The binder covered a broad, mixed surface of a bacterial carbonic anhydrase: one face of the N-terminal helix, an acidic helix and the loop running out of it, and a small hydrophobic patch formed by a tyrosine and a leucine. The structures and binding effects described here, however plausible, were all computed rather than measured.

Target sequence: MAESWQESLKILKDGNLQFLHQKKSKLEHNIEDLQELKEGQNPHAIIICCADSRVSPDIIFNQYIGDLFVIQNAGNVCDTSVLGSVQYALQYLGTPLVVVLGHSLCGAVSAAHKNKQVKGPLKSIVDMIDSHVVATSIDDSIRNHAKQSAEEICKLLEPYESLLEQTVKVLPAYYDICSGEVGWLN

Starting minibinder, 91 residues: DEHFNALFYMKRAGNQALFQSKQNNRPFDIKFLKSQARYLKRRFSKAENKAFKVFIKALKKTKKANGKPGLVSDKEAERAFKQAVKALEAQ

The predicted pose of the binder on its target:
Amino acid sequence: MAESWQESLKILKDGNLQFLHQKKSKLEHNIEDLQELKEGQNPHAIIICCADSRVSPDIIFNQYIGDLFVIQNAGNVCDTSVLGSVQYALQYLGTPLVVVLGHSLCGAVSAAHKNKQVKGPLKSIVDMIDSHVVATSIDDSIRNHAKQSAEEICKLLEPYESLLEQTVKVLPAYYDICSGEVGWLN
Amino acid sequence: DEHFNALFYMKRAGNQALFQSKQNNRPFDIKFLKSQARYLKRRFSKAENKAFKVFIKALKKTKKANGKPGLVSDKEAERAFKQAVKALEAQ
Repeated sequence: MAESWQESLKILKDGNLQFLHQKKSKLEHNIEDLQELKEGQNPHAIIICCADSRVSPDIIFNQYIGDLFVIQNAGNVCDTSVLGSVQYALQYLGTPLVVVLGHSLCGAVSAAHKNKQVKGPLKSIVDMIDSHVVATSIDDSIRNHAKQSAEEICKLLEPYESLLEQTVKVLPAYYDICSGEVGWLN
Repeated sequence: DEHFNALFYMKRAGNQALFQSKQNNRPFDIKFLKSQARYLKRRFSKAENKAFKVFIKALKKTKKANGKPGLVSDKEAERAFKQAVKALEAQ
């Protein structure tokens, strides 16, 4: 039997294929169906992604309302509030899969890659990405940022693994805004 | 495929209800599970809904939940859920 996170991953991969093949969006539904969600949520995956207006996980993965626990900020940075949100879903919702979803043409990663000087609260985002920048390309920095963030989540939540009842997997991924394809990173 | 999807979401709904019961040291929340089951029923094809009826039939065996949300014991709810999963897996 596949573990719960492996089943969740299959659902996400199949959903992205449905999106690519222009299948009817599962977000299209009768408004009356929302009444069935009032008793609580049951997401099967946590998606940490950029707040970029072109990145919509429910659409990209062709999921129903209630299927995903989505955490979005500029540059998909995994700060303390993101870690707390992840722990909440893992510990209190039993969600088995965490995906750190980077995307092509990310403005925040581009700013960090180009070593742009920024002021104010935005600096905290750029600083968190800066250690994940690689010299080769902005796109490589985007991929490495997702990969390093996934590793950091594992490390930072390791002391709290005993609070979890399920096996958890954290995976980095990359969404190509132009093609619509999600690639899964190692 | 359709069977994998139906089984996945039905197992998820039942496991979440059991998880909530254990997490909060409270009786199995049949009201939550019934809401999830109704939501899932509306998302499934005609063939998937036939498999889902086995799941619903097992839930209805939990008589103690009638009229009193969350009063089904953990062991009764777990047994009913496991029977429903076995029935779906046999299809």

The binder's first helix ran from the target's Glu7 and Ile11, across the loop at Asn42 and His44, to Tyr92 and Leu93. Its second helix presented basic side chains to the target's Asp33, Glu36, Glu39 and Asp67. All mutations were in the binder, and a candidate was carried forward only if it outranked the running best.

The first candidate carried p.Gln36Asn in the second helix, where the glutamine just grazed the target's Gly40 and Asn42. In the prediction, this appeared to compromise binding. The shorter amide kept only a glancing contact with Asn42. Reach may have mattered, though such light contacts explained little.

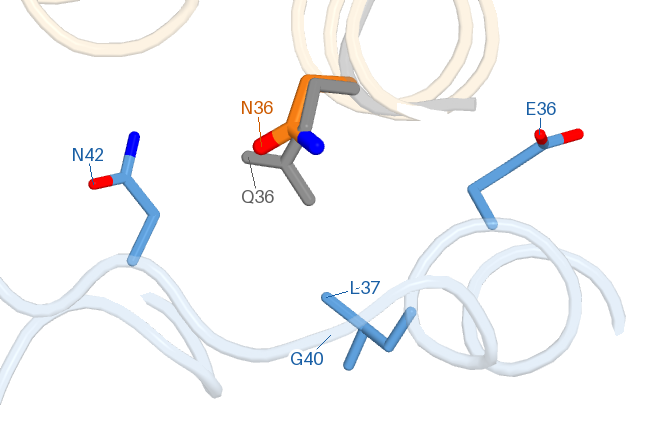
The p.Gln36Asn site, with the old side chain gray, the new one orange, and target Glu36, Leu37, Gly40 and Asn42 blue. Dashes in these pictures mark polar contacts in a single prediction; the text follows the consensus of the predictions, so the two can differ.

Next, p.Gln23Leu replaced a first-helix glutamine that lay against the target's Tyr92. The variant was predicted to bind more avidly than the starting design and became the running best. Leucine rested on the same ring, and a nonpolar side chain probably suited that aromatic surface better than an amide, which is costly to strip of water.

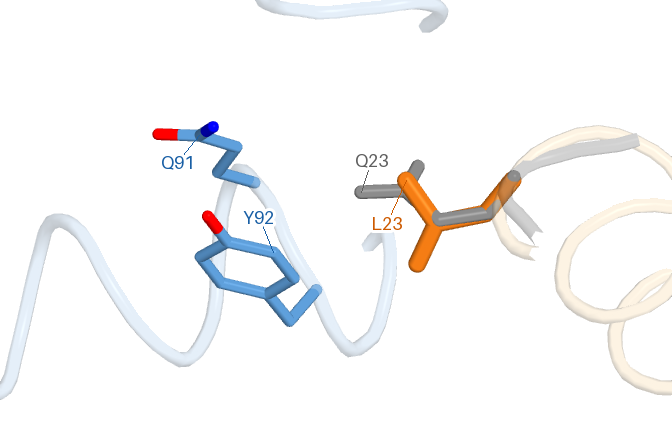
The p.Gln23Leu site beside target Gln91 and Tyr92.

The pair p.Tyr9Lys and p.Arg12Ile altered the first helix. Tyr9 had touched the target's Ile11 and Asp67 and hydrogen-bonded to Gln63, while Arg12 had bonded to the target's Asn42 and Pro43 backbone and leaned on His44. With both mutations, affinity was expected to fall sharply. No reliable docking emerged. Isoleucine could not have supplied arginine's side-chain hydrogen bonds, but either change might have been responsible.

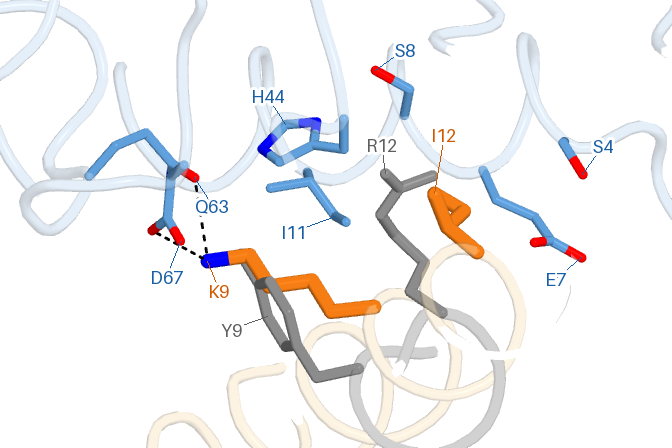
Mutations p.Tyr9Lys and p.Arg12Ile, with target residues including Ile11, His44, Gln63 and Asp67.

Another candidate combined p.Arg12Tyr, at the same loop-binding position, with p.Phe8His, whose original ring sat among the target's Glu7, Ser8, Ile11 and His44. Relative to the running best, the modelled interaction was far weaker. The binder's placement was uncertain. A more polar ring beside Ile11 and the loss of the guanidinium group were both plausible causes.

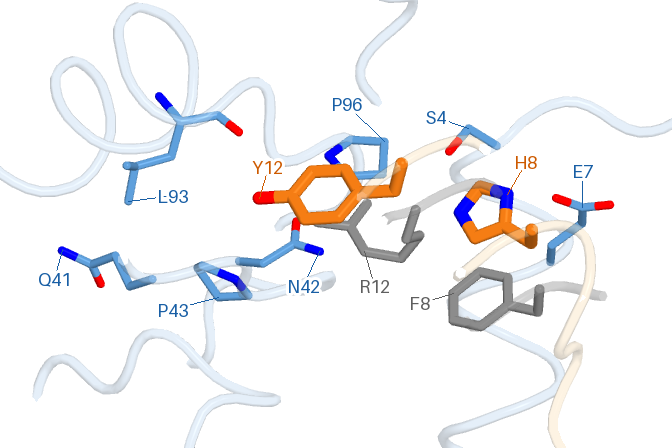
Mutations p.Phe8His and p.Arg12Tyr laid onto the earlier design's pose, near target Glu7, Asn42, Pro43 and Leu93.

The mutation p.Lys41Arg changed a second-helix residue that had no lasting contact with the target. The calculation returned essentially no change in affinity, and the lysine stayed. Arginine found no steady partner either, as seemed reasonable for a charge-preserving swap outside the contact surface.

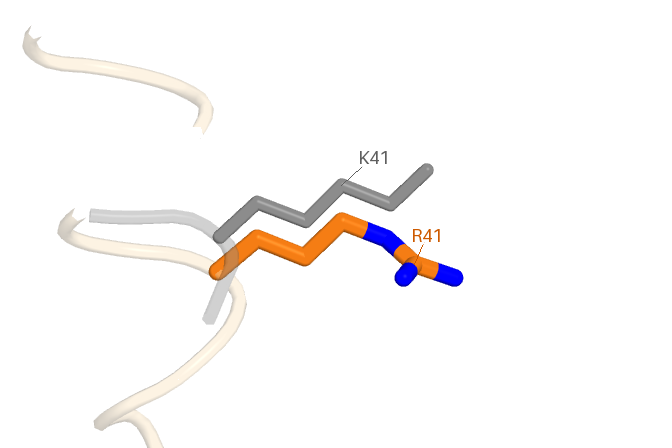
The p.Lys41Arg site, with no target residue near enough to draw.

On the same helix, p.Ser35Ala removed the hydroxyl from a serine resting on the target's Glu39. This variant probably bound about as strongly, by the prediction, and was not kept. Alanine touched the target's Glu36 as well as Glu39, while binder Lys31 lost its salt bridge to Glu39. The hydroxyl seemed dispensable.

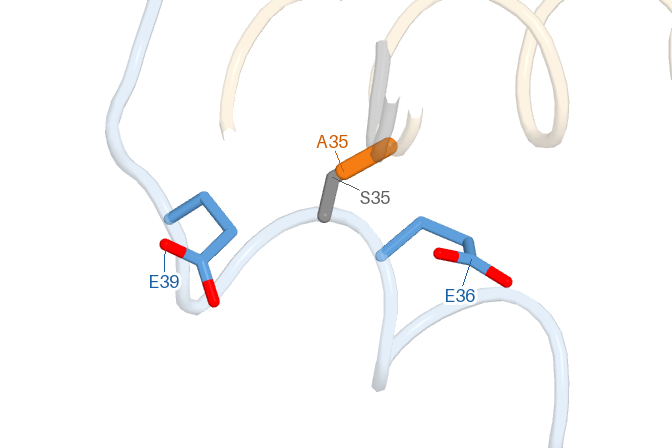
The p.Ser35Ala site with target Glu36 and Glu39.

That serine changed again in p.Ser35Lys, paired with p.Tyr39Phe. Tyr39 had lain across the target's Asp33, Glu36 and Leu37 and hydrogen-bonded to the Ile65 backbone. The pair appeared neutral for computed binding and was set aside. Lys35 gained a salt bridge to target Glu39 as binder Lys31 lost its own, so one lysine may simply have replaced the other. Phe39 kept the ring's packing without the hydrogen bond.

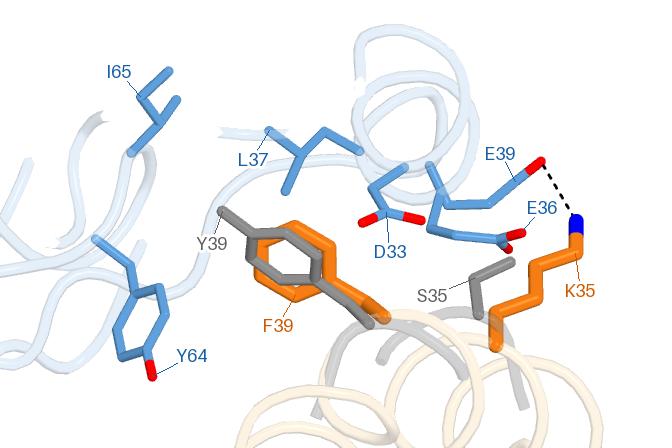
Mutations p.Ser35Lys and p.Tyr39Phe with target Asp33, Glu36, Leu37, Glu39 and Ile65.

Back on the first helix, p.Arg12Val and p.Leu23Phe replaced the arginine on the target's Asn42 loop and the leucine on its Tyr92. The variant was predicted to bind much less avidly than the running best. It gave no trustworthy complex to inspect. All three candidates lacking Arg12 had fared this way, which suggested that its hydrogen bonds anchored the helix, although each had carried a second mutation.

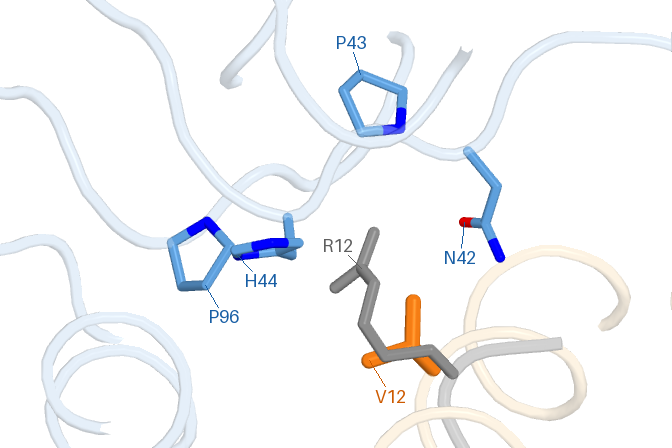
The p.Arg12Val site with target Asn42, Pro43, His44 and Pro96.

The combination of p.Lys22Val and p.Ser35Tyr involved both helices. Lys22 had formed a salt bridge with the target's Glu165, and Ser35 had sat against its Glu39. For a binder carrying both, predicted affinity dropped steeply. The binding geometry was unresolved, so the lost charge pair and crowding by the bulky tyrosine remained conjectures.

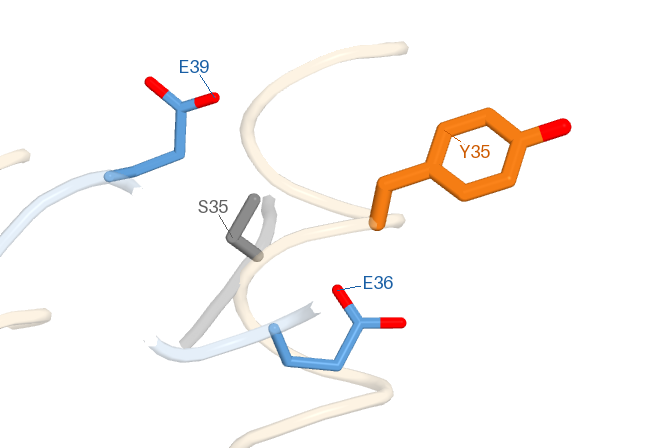
Mutation p.Ser35Tyr superposed on the earlier design's pose, beside target Glu36 and Glu39.

Near the binder's N terminus came p.Phe4Tyr and p.Lys11Glu. Phe4 had covered the target's Glu7, Lys10 and Ile11, and Lys11 had made a salt bridge to that same Glu7. Together they left the modelled interaction far weaker than that of the running best. Tyr4 held no stable contact, and Glu11 only brushed the target's Met1. Reversing a charge near Glu7 was a likely cost, but it could not be separated from the lost ring packing.

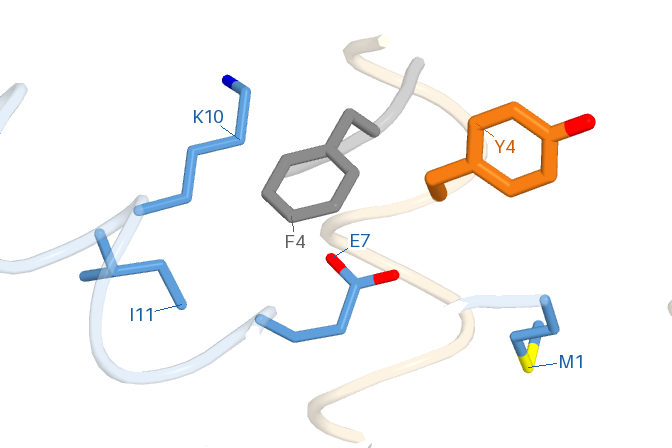
The p.Phe4Tyr site with target Met1, Glu7, Lys10 and Ile11.

Taken alone, p.Phe8Leu replaced the first-helix ring that met the target's Glu7, Ser8, Ile11 and His44. Computed affinity showed no real change, and phenylalanine was retained. Leucine still reached Glu7 and Ile11, suggesting that an aliphatic side chain could provide enough hydrophobic cover here.

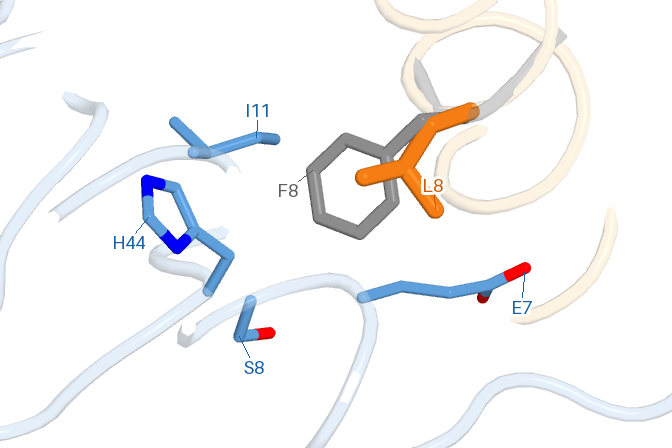
The p.Phe8Leu site with target Glu7, Ser8, Ile11 and His44.

The following candidate joined p.Phe8Leu to p.Leu23Arg, at the position lying on the target's Tyr92. According to the model, it probably bound far less strongly. Leu8 packed as before and Arg23 still touched Tyr92, but binder Gln16 lost its hydrogen bond to target Asn42. Since p.Phe8Leu alone had been neutral, the arginine was implicated, at least in this combination. Burying part of a charged side chain where leucine had sat was presumably expensive.

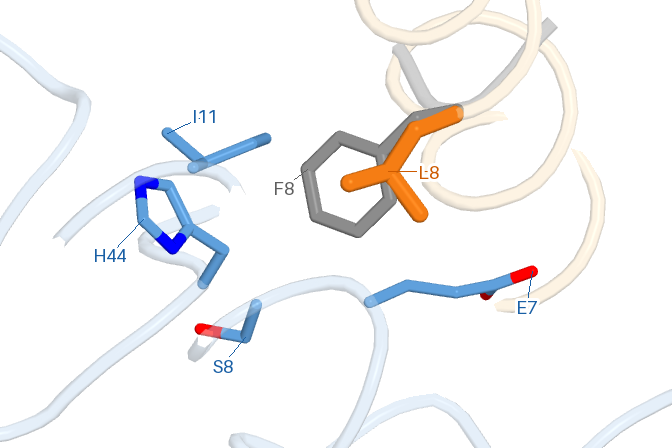
The p.Phe8Leu half of the pair, among target Glu7, Ser8, Ile11 and His44.

Also on the first helix, p.Lys11Phe was combined with p.Phe19Leu. Lys11 had paired with the target's Glu7, and Phe19 had spread over its Tyr92, Leu93, Gly94 and Glu165. The pair appeared to boost predicted binding, and both mutations joined Leu23 in the running best. Phe11 now lay on the target's Met1 and Ala2, while Leu19 kept Leu93 and Glu165. Binder Arg12 gained a hydrogen bond to the target's Gly94 backbone. The smaller leucine may have let the helix settle better, though this candidate could not apportion the credit.

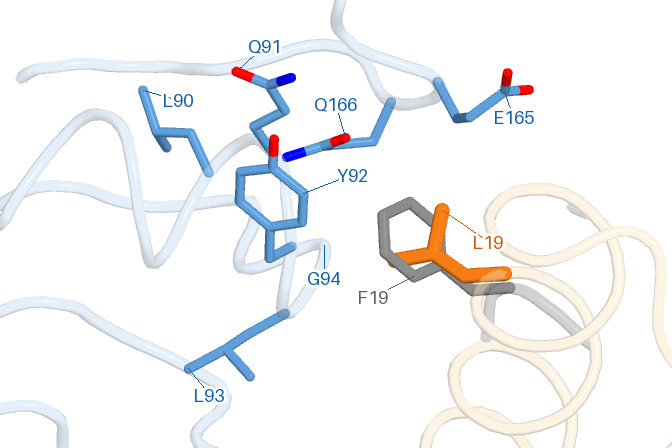
The p.Phe19Leu site with target Tyr92, Leu93, Gly94 and Glu165.

Then p.Leu19Tyr put a ring in place of that leucine against the target's Leu93 and Glu165. The variant was expected to bind less avidly than the running best. Tyr19 touched more of the target, adding Gly94 and a hydrogen bond to the Gln91 backbone, yet binder Arg12 lost its bond to Gly94. That bond had also been absent with Phe19, so an aromatic ring here may have made its contacts at the arginine's expense.

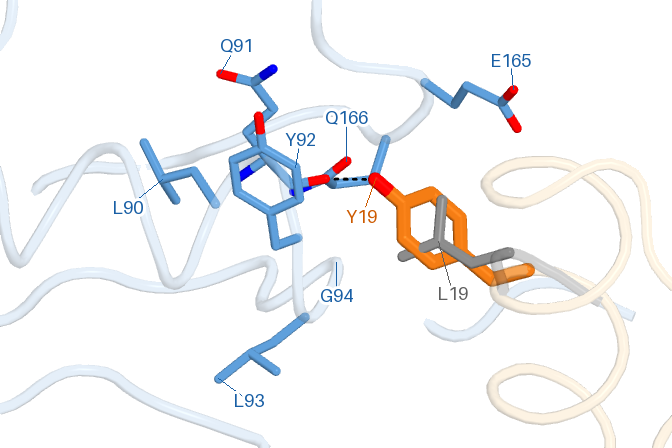
The p.Leu19Tyr site with target Gln91, Leu93, Gly94 and Glu165.

With p.Phe4Asp, a small acid replaced the ring lying over the target's Glu7, Lys10 and Ile11. Predicted affinity held steady, and the mutation was not adopted. Asp4 gave up the packing and sat near the like-charged Glu7, so the contacts did not explain the tolerance. Perhaps this end of the helix contributed little, which would point to p.Lys11Glu as the costlier half of the earlier pair.

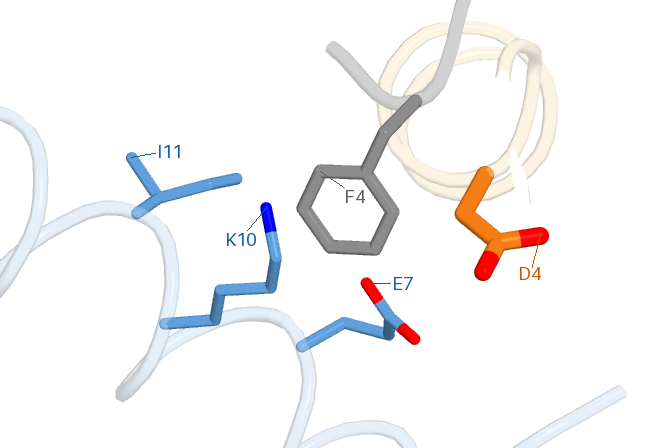
The p.Phe4Asp site with target Glu7, Lys10 and Ile11.

On the second helix, p.Ser35Lys returned alongside p.Arg38Tyr. In the running best, Ser35 touched the target's Glu39 and hydrogen-bonded to its Glu36, with which Arg38 formed a salt bridge. The mutations made the computed interaction much weaker. Tyr38 still lay on Glu36 but offered no countercharge, and Lys35 paired with Glu39 while binder Lys31 and Phe32 lost contact with it. Lys35 had been tolerated in a different background, so suspicion fell mainly on the loss of Arg38.

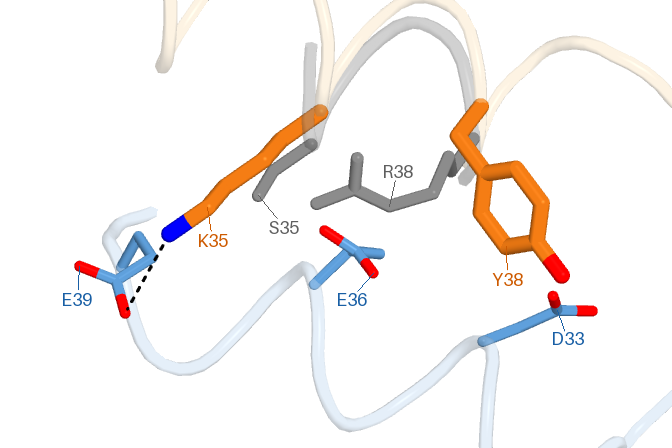
Mutations p.Ser35Lys and p.Arg38Tyr facing target Asp33, Glu36 and Glu39.

Another pairing was p.Gln16Ile with p.Tyr39His. Gln16, on the first helix, had bonded to the target's Gln41 backbone and touched Asn42 and Leu93, while Tyr39 had spanned the target's acidic helix and Ile65 backbone. The computed result was a large loss in affinity. The binder could not be placed with any certainty. Isoleucine lacked the amide and histidine lacked tyrosine's reach, and either deficit could have contributed.

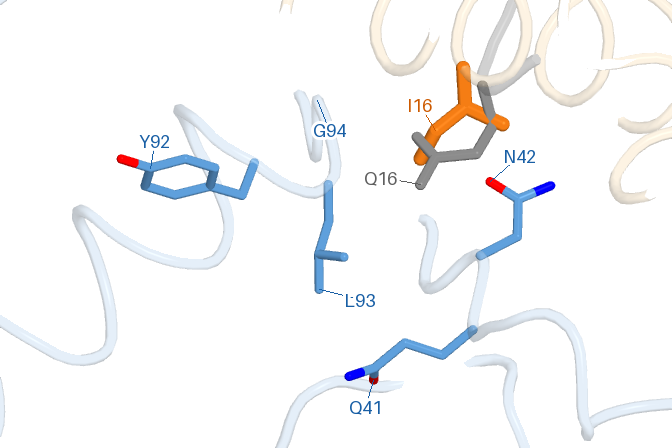
The p.Gln16Ile site with target Gln41, Asn42, Tyr92 and Leu93.

The mutations p.Phe11Lys and p.Lys41Arg changed the ring on the target's Met1 and Ala2 and the second-helix lysine that had no steady partner. The prediction was that this variant probably bound more strongly, and it became the running best. Lys11 recovered its salt bridge to target Glu7, while Arg41 made no persistent contact. Because p.Lys41Arg alone had been neutral, the restored bridge was the likelier cause. That in turn suggested that p.Phe19Leu had driven the gain it once shared with p.Lys11Phe.

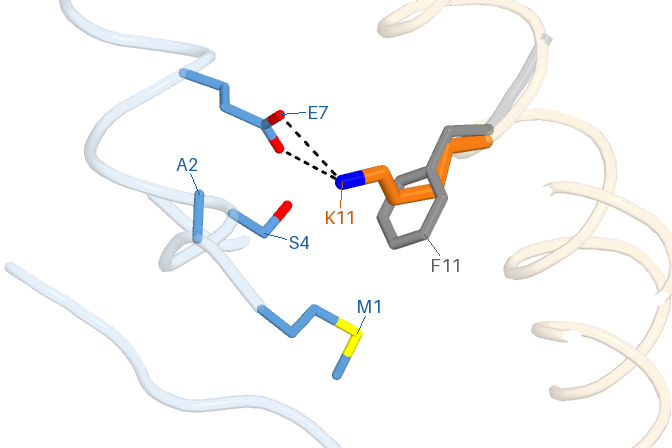
The p.Phe11Lys site with target Met1, Ala2, Ser4 and Glu7.

This candidate was the best overall. It differed from the start by p.Phe19Leu, p.Gln23Leu and p.Lys41Arg, had a confidently modelled interface, and ranked far above the starting design in predicted binding.

Final sequence: DEHFNALFYMKRAGNQALLQSKLNNRPFDIKFLKSQARYLRRRFSKAENKAFKVFIKALKKTKKANGKPGLVSDKEAERAFKQAVKALEAQ

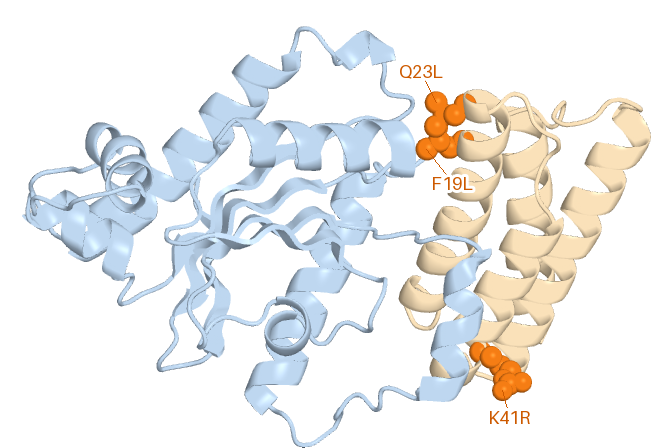
The whole final complex, with the target pale blue, the binder pale orange, and the side chains that differ from the start as orange spheres.

Taken together, the predictions favored a first helix with a polar centre and hydrophobic flanks. Binder Arg12 and Gln16 supplied hydrogen bonds around the target's Asn42 loop, with the arginine also reaching the backbone of Leu93 and Gly94. Leucine was preferred at binder positions 19 and 23, against the target's Leu93 and Tyr92, and either phenylalanine or leucine served at position 8. The target's acids were best met with positive charge: binder Lys11 on Glu7, Lys22 on Glu165, Lys31 on Glu39 and Arg38 on Glu36, with a tyrosine or phenylalanine ring alongside at binder position 39.

The predictions disfavored shortening binder Gln36 or placing an aromatic ring at position 19. On the less direct evidence of paired mutations, they also argued against removing Arg12, Gln16, Lys22 or Arg38, and against an acid at position 11, arginine at 23 or tyrosine at 35. Aspartate at binder position 4, alanine at 35 and arginine at 41 made little predicted difference on their own, leaving some freedom at those sites.